# Editing a minibinder against the bacterial UPF0311 protein A9A59_0816

Target, UPF0311 protein A9A59_0816: MPLESLPVEFLFTMTANVSAPTMIQGGPQGSRLIVSVPAGTFEGPKLRGTVVPHSGGDWVTLRPDGSMKLDVRLTLQTDDGAHILVTYTGIGARAADGSTKVYSTPLFETGAEKYAWLNTVQAVGIGSTGPNGVTYEVYALRA

Starting minibinder: GLTAEERKQLLRAAANFYAAGPPLAQREGESNDDYYRRLVEIAAGSARIKLSDDELADVTRAVKEEEEQ

Computed backbone of the complex, before any changes:
């Protein structure tokens, strides 16, 4: 029987700025928006720190229905010096209340022993855009 | 020419991009009219629809009316 809901554990909140975009308009995949992530922070019960500047970006497909498909890579640095690569795809779309909601599927990669438990985590990100950038709450799926 | 269905699609996509925030936000020094036109051009590119100048102006006007209400 399917679960009534998925069990999750909150990992961290991440807030990130994005660069001015570069656009590919009218290409074989339509309109693509490309940004870098110059700055960001993340904070949660088990890890906190910053986004490594210039370590990644988002290669967004702007779709004909007005939704967005995200394609992201970026690197986190924990406040104790570990590096964690984050990769995800996602969907951004206008919600009924007029805001843009973003849903993503983060995966993690690190060699730091303290954070190696992230290497086998499938996460889900729920976020929104606003005047100060993008904010995500990130959750680990638990069985 | 631009069909009624295509026009509706472009208007909806541009309005959704308007709501999206910073990477699609209005640029410093960009007039409202130029901003709405840029969103329509992005929507047309995403749908691979070629617009005449008159069609671009018409859809841009519709976006402006919706977002400034």

All structures and outcomes here are computed predictions, and none has been tested by experiment.

## Helices 1 and 2 against the target's strands

The first candidate changes binder Ala19 to Phe in helix 1 and Ala47 to Arg in helix 3. It ranks worse than the starting design, which remains the current lead. Ala19 lies against target Arg94 and makes a backbone hydrogen bond to target Thr100, while Ala47 only grazes target Pro64. The edited binder cannot be placed reliably, so contacts don't reveal which larger side chain is responsible.

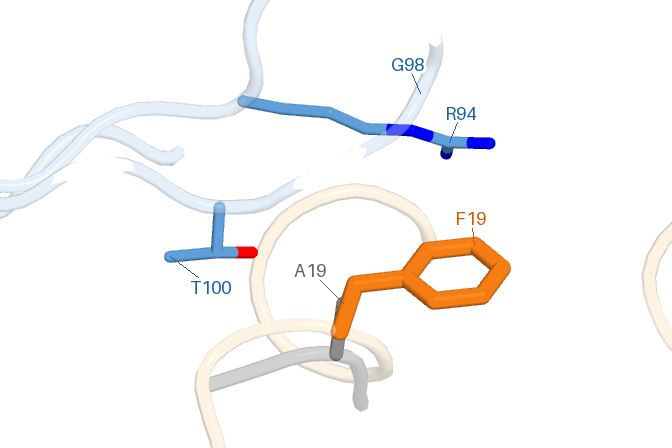
Binder Ala19 to Phe, with the old side chain gray, the new one orange, and target Arg94, Gly98 and Thr100 blue. Dashes in these pictures mark polar contacts in a single prediction; the text follows the consensus of the predictions, so the two can differ.

Ala15 to Pro with Asn16 to Ile, both in binder helix 1, scores far below the current lead. Ala15 has a backbone hydrogen bond to target Arg94, and Asn16 bonds to the backbone of target Asp65. No dependable pose emerges, but chemistry suggests possible causes: proline tends to break a helix, and isoleucine's side chain cannot hydrogen-bond.

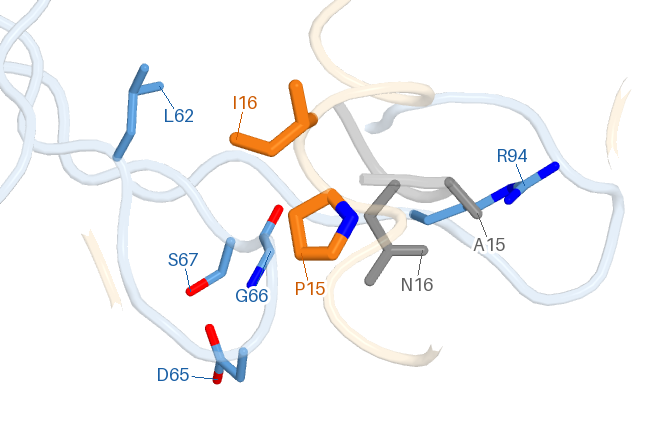
Binder Ala15 to Pro and Asn16 to Ile, laid onto the earlier pose beside target Asp65, Gly66 and Arg94.

With binder Ala20 to Leu in helix 1 and Pro23 to Val in helix 2, the modelled interface improves, and both edits carry forward. Ala20 touches target Met68, whereas leucine also reaches target Ala93, Arg94 and Thr100. Valine keeps proline's contacts with target Leu33 and Val35. Nearby, the backbone bond to target Arg94 passes from binder Ala15 to Tyr18. Leucine plausibly fills space that alanine leaves empty, though the edits' contributions can't be separated.

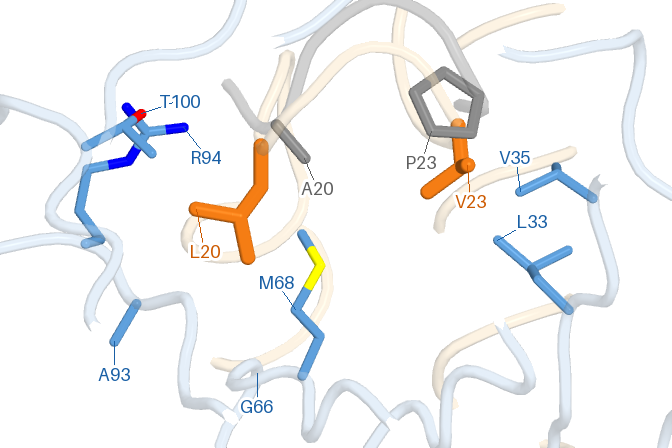
Binder Ala20 to Leu and Pro23 to Val, with target Leu33, Val35, Met68, Ala93, Arg94 and Thr100.

Changing binder Asn16 to Glu and Leu20 to Trp gives a candidate predicted to bind much more weakly. Its placement is uncertain, so only the old contacts offer clues. Tryptophan may be too bulky for leucine's spot between target Met68 and Thr100, and glutamate would bring a negative charge near target Asp65 while removing asparagine's hydrogen bond donor.

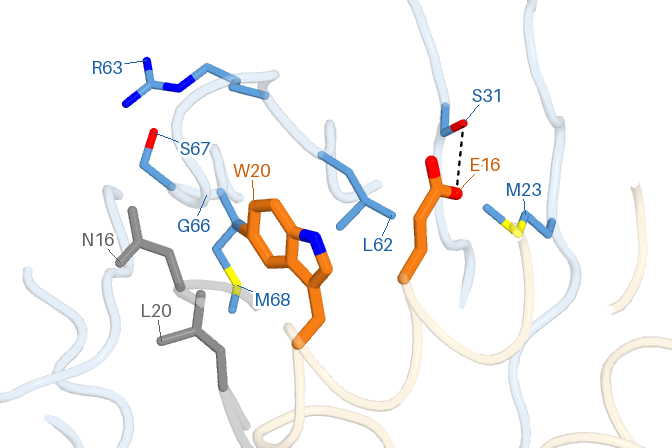
Binder Asn16 to Glu and Leu20 to Trp, with target Met23, Ser31, Leu62, Gly66 and Met68.

## Binder positions 17 and 23 and their neighbours

Binder Phe17 to Tyr in helix 1, together with Pro22 to Ile in helix 2, ranks worse. Tyrosine keeps the ring against target Leu62 and Gly66 and adds a hydrogen bond to the backbone of target Arg63. Isoleucine retains target Thr129 and Gly133 but loses proline's contacts with target Val18, Pro131, Asn132 and Val134. That lost packing may outweigh the new bond, or the hydroxyl may be costly to bury.

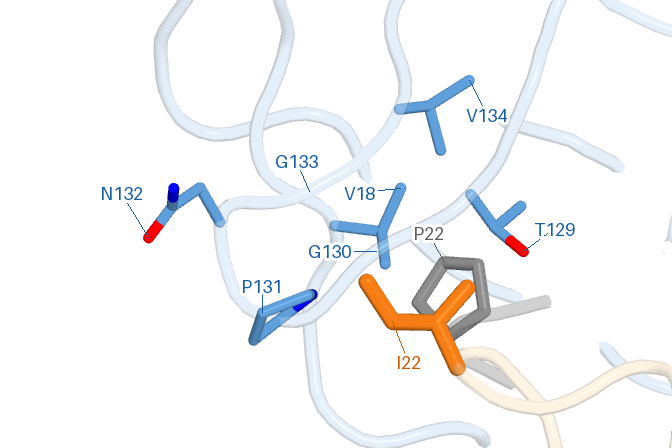
Binder Pro22 to Ile, with target Val18 and the stretch from Thr129 to Val134.

The next candidate combines binder Phe17 to Leu with Ala25 to Pro in helix 2, and it scores far below the current lead. It has no reliable pose. Leucine may cover target Leu62 and Gly66 less well than a flat ring does. Ala25 has no lasting contact with the target, so any harm from proline would probably come through the helix's shape.

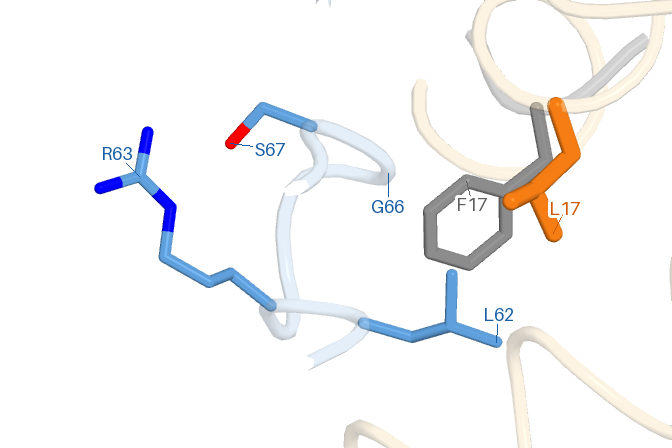
Binder Phe17 to Leu, with target Leu62, Arg63, Gly66 and Ser67.

Binder Val23 to Ala, alone, is predicted to bind more tightly and becomes the current lead. Valine touches target Leu33 and Val35, while alanine touches target Pro21 and Leu33. Binder Leu20 also gains backbone hydrogen bonds to target Thr100 and Thr129. The smaller side chain seems to let the neighbouring backbone settle against the target's strands.

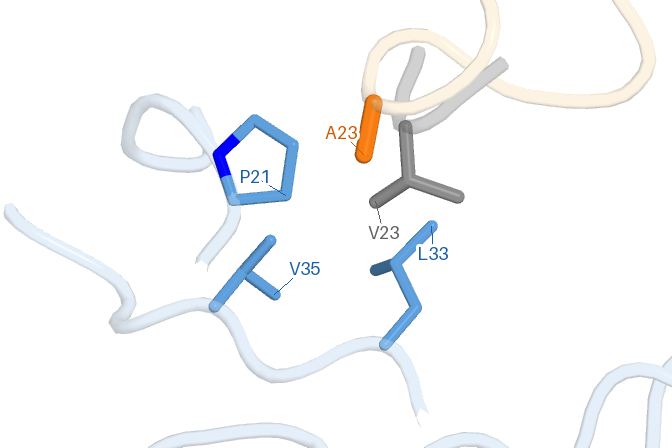
Binder Val23 to Ala, with target Pro21, Leu33 and Val35.

At the same position, Ala23 to Arg makes the modelled interface deteriorate sharply. Arginine contacts target Leu33 and Met68 and forms a salt bridge with target Asp58. However, binder Asn16 and Tyr18 lose backbone bonds to target Arg94, although Ala15 gains one, and binder Leu20 loses its bond to target Thr100. Fitting a long, charged side chain among hydrophobic ones probably shifts helix 1, at a cost the salt bridge doesn't repay.

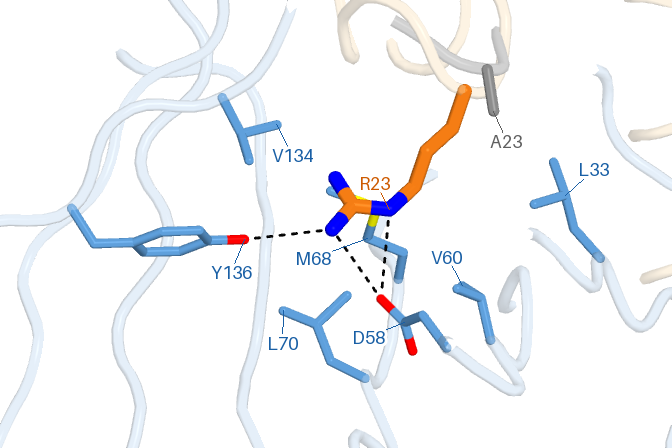
Binder Ala23 to Arg, with target Leu33, Asp58, Val60 and Met68.

## The target's Pro64 to Gly66 loop and adjoining surfaces

Binder Ala13 to Gln in helix 1 and Arg48 to Tyr in the loop after helix 3 together rank far worse. Ala13 skims target Pro64, Asp65 and Gly66, and Arg48 hydrogen-bonds to the backbone of target Gly27. Crowding at the first site or a lost bond at the second could explain the result, but the new pose is too uncertain to tell.

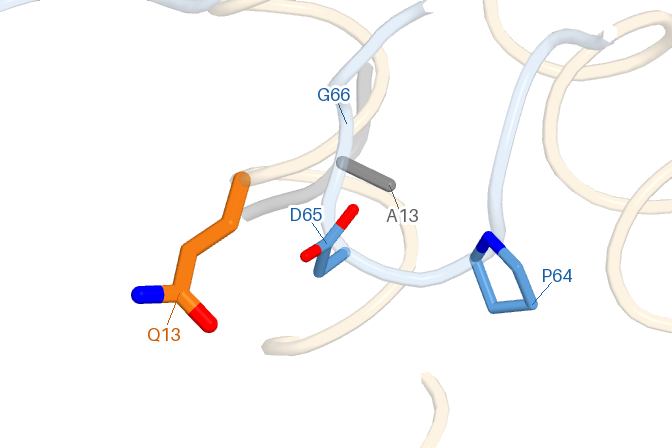
Binder Ala13 to Gln, laid onto the earlier pose beside target Pro64, Asp65 and Gly66.

Pairing binder Phe17 to Met with Glu41 to Asp in helix 3 scores below the current lead. Methionine keeps the contact with target Gly66 but loses target Leu62. Asp41 gains a backbone bond to target Gln25, which glutamate only brushes, while binder Asn16 and Leu20 lose backbone bonds to target Arg94 and Thr100, respectively. Phenylalanine's rigid, nonpolar ring may suit this patch better than a flexible chain.

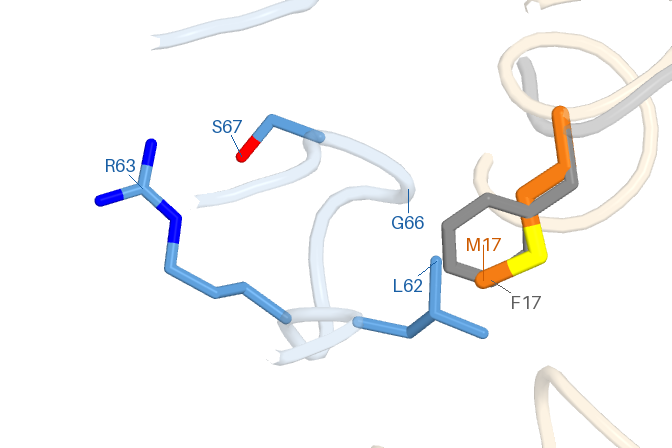
Binder Phe17 to Met, with target Leu62, Arg63, Gly66 and Ser67.

A candidate with binder Leu20 to Val and, in helix 2, Leu24 to Phe is predicted to bind far more weakly. Its position on the target is unresolved. Valine is shorter and less suited to helices, so it may not reach across target Met68, Ala93, Arg94 and Thr100. Phenylalanine could also crowd Leu24's place against target Leu33 and Leu62.

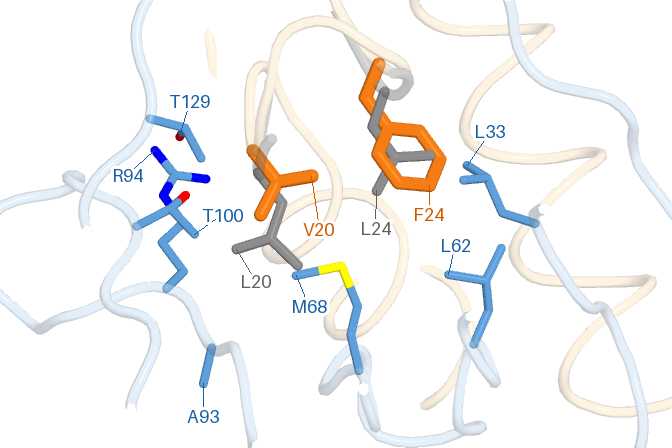
Binder Leu20 to Val and Leu24 to Phe, with target Leu33, Leu62, Met68, Ala93 and Thr100.

## Helices 3 and 1 against the target's loops

Binder Arg38 to Leu and Ile42 to Ala, both in helix 3, rank better and are carried forward. Arg38 has no stable target contact, whereas Leu38 makes a backbone bond to target Gln25. Ala42 gives up isoleucine's packing against target Met23 and Leu62, but keeps the backbone bond to target Ser31 and adds one to Gln25.

Helix 1 adjusts too: binder Phe17 reaches target Met68 and binder Leu20 reaches target Gly92, while bonds to target Asp65 and Arg94 are lost. Less bulk at position 42 may let the binder sit closer, though neither edit is tested alone.

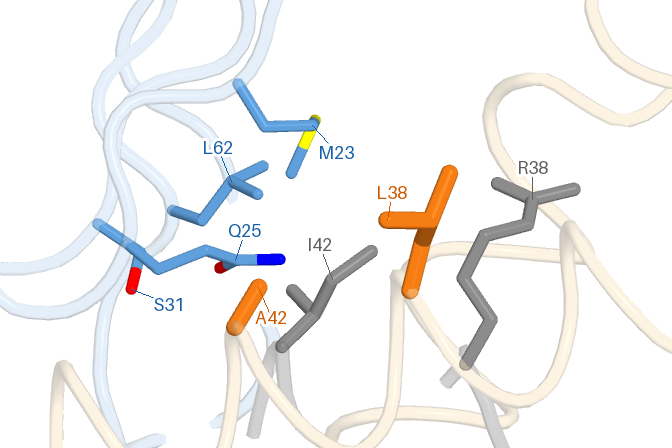
Binder Arg38 to Leu and Ile42 to Ala, with target Met23, Gln25, Ser31 and Leu62.

With binder Leu38 to Pro, the modelled interface deteriorates. The backbone bond to target Gln25 survives, so the contacts don't explain the drop. Proline may strain helix 3, since it lacks the amide hydrogen that helical bonding uses.

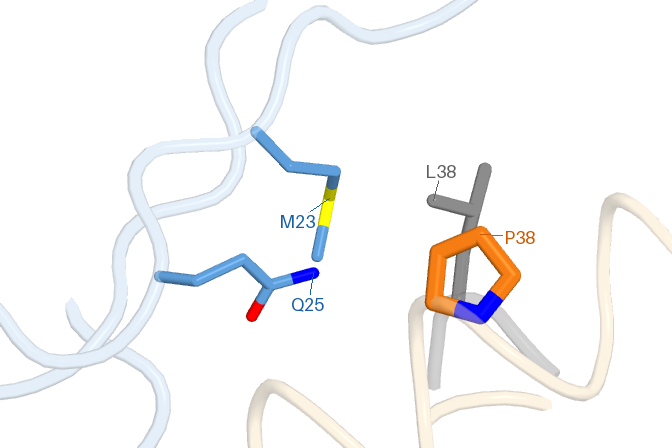
Binder Leu38 to Pro, with target Met23 and Gln25.

Back in binder helix 1, Ala13 to Asp scores far below the current lead. Alanine just grazes target Pro64 and Gly66, while aspartate presses against Gly66 and bonds to its backbone. Elsewhere, binder Leu20 loses its backbone bond to target Thr129, and binder Leu38 and Ala42 lose theirs to target Gln25, which bonds to binder Glu41 instead. A larger residue here may lever the binder out of position, which would also fit the earlier glutamine result.

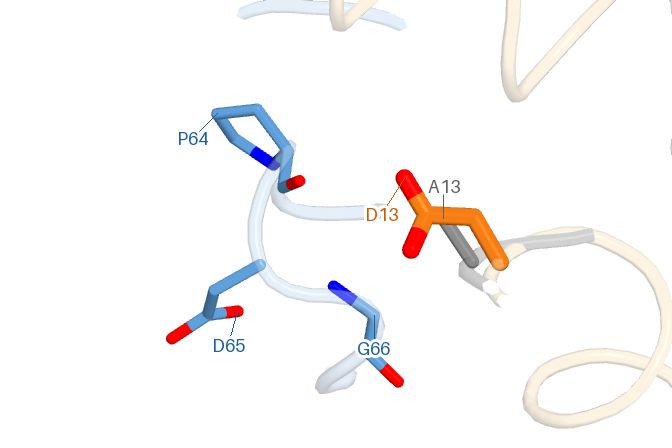
Binder Ala13 to Asp, with target Pro64, Asp65 and Gly66.

Glu28 to Asp, in the binder loop after helix 2, plus Leu38 to Thr ranks about level with the current lead, which stays. Position 28 loses a faint contact with target Ala20. Binder Thr38 keeps the backbone bond to target Gln25 and also touches target Met23. Unless the edits offset each other, position 38 appears to allow some variety, as suits a contact made through the backbone.

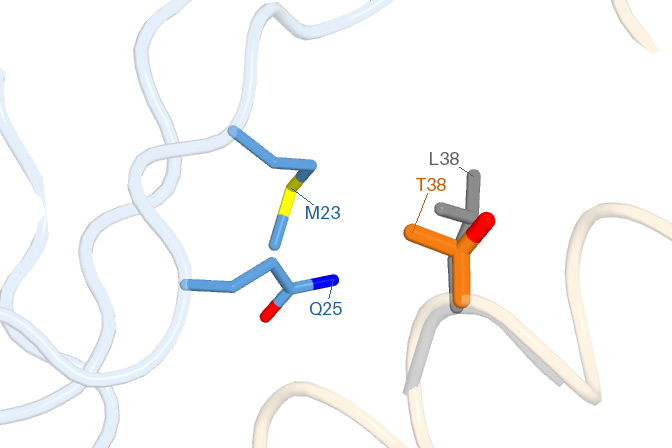
Binder Leu38 to Thr, with target Met23 and Gln25.

## Binder position 20 and the rim of the interface

Binder Leu20 to Ala and Ala23 to Pro restore the starting residues at both sites, and the candidate is predicted to bind more weakly. Ala20 touches only target Thr100, losing target Met68, Gly92 and Ala93 and the backbone bond to Thr129. Pro23 rests against target Thr129 and Gly133, where alanine now only skims target Gly130 and Gly133. The lost leucine packing is a likely cause, though proline may contribute.

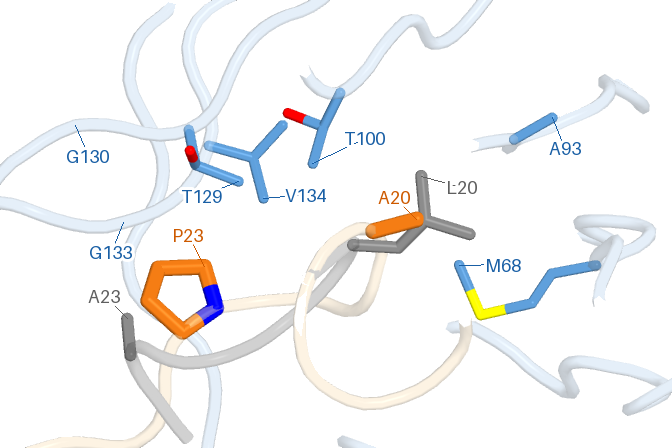
Binder Leu20 to Ala and Ala23 to Pro, with target Met68, Ala93, Thr100, Thr129 and Gly133.

Changing binder Glu41 to Leu and Arg48 to Gln ranks worse. Position 41 stays in marginal contact with target Gln25 and Ser31. Arg48 bonds to the backbone of target Gly26 and Gly27, whereas glutamine makes no lasting contact. Glycine leaves a loop's backbone accessible, and arginine's reach and hydrogen bond donors probably suit it better.

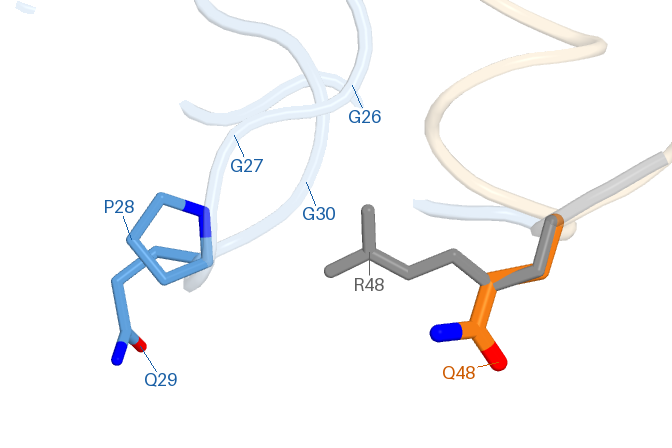
Binder Arg48 to Gln, with the target loop from Gly26 to Gly30.

Binder Leu20 to Thr with Arg48 to Ile scores far below the current lead. No trustworthy pose is found. Threonine would put a short, polar side chain by target Met68, and isoleucine's side chain cannot bond to target Gly26 or Gly27, so both sites may suffer.

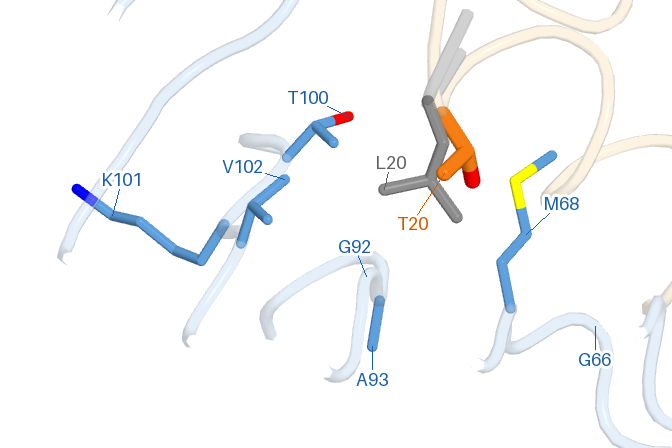
Binder Leu20 to Thr, with target Met68, Gly92, Ala93, Thr100 and Val102.

With binder Arg27 to Ile in helix 2 and Glu41 to Gln, the modelled interface deteriorates. Isoleucine meets target Pro21, where arginine has no consistent contact, and position 41 still only brushes target Gln25 and Ser31. Binder Leu20, however, trades target Gly92 and Ala93 for Leu33, and binder Ala19 moves from target Arg94 to Thr100. The new contact may come at the expense of helix 1's fit.

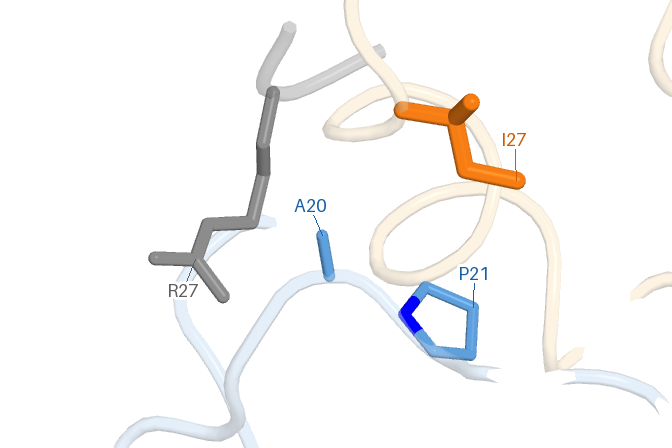
Binder Arg27 to Ile, with the old binder laid onto the new pose beside target Ala20 and Pro21.

## The whole interface

The best design overall comes from the candidate that adds Arg38 to Leu and Ile42 to Ala. Relative to the start, it also carries Ala20 to Leu and Pro23 to Ala. It ranks far better than the starting design, and its interface is predicted with confidence.

Its sequence: GLTAEERKQLLRAAANFYALGPALAQREGESNDDYYRLLVEAAAGSARIKLSDDELADVTRAVKEEEEQ

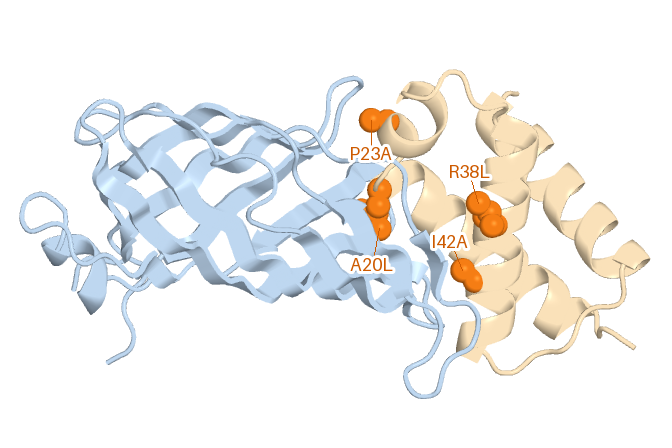
The final complex, with the target pale blue, the binder pale orange and side chains that differ from the start as orange spheres.

The predictions favor a hydrophobic centre on binder helix 1: phenylalanine at 17 against target Leu62, Gly66 and Met68, and leucine at 20 against target Met68, Gly92, Ala93 and Thr100. Every candidate replacing either ranks worse, although each also carries a second edit. Binder Asn16 and Ala19 lie against target Arg94, which also forms a salt bridge with binder Glu67 in helix 4.

Along helix 3 and the following loop, they favor hydrogen bonds involving backbone atoms. Binder Leu38 and Ala42 bond to target Gln25, binder Ala42 and Ser46 to target Ser31, and binder Arg48 to target Gly26 and Gly27. Leucine or threonine appears to serve at 38, and a long hydrogen bond donor at 48.

Alanine is favored at binder positions 13 and 23, where single edits support it, and possibly at 42. The predictions argue against large or charged residues at 13 and 23, new prolines in the helices, and short or very bulky replacements for Leu20. An added salt bridge or hydrogen bond is not expected to help if it displaces the contacts that helices 1 and 3 already make.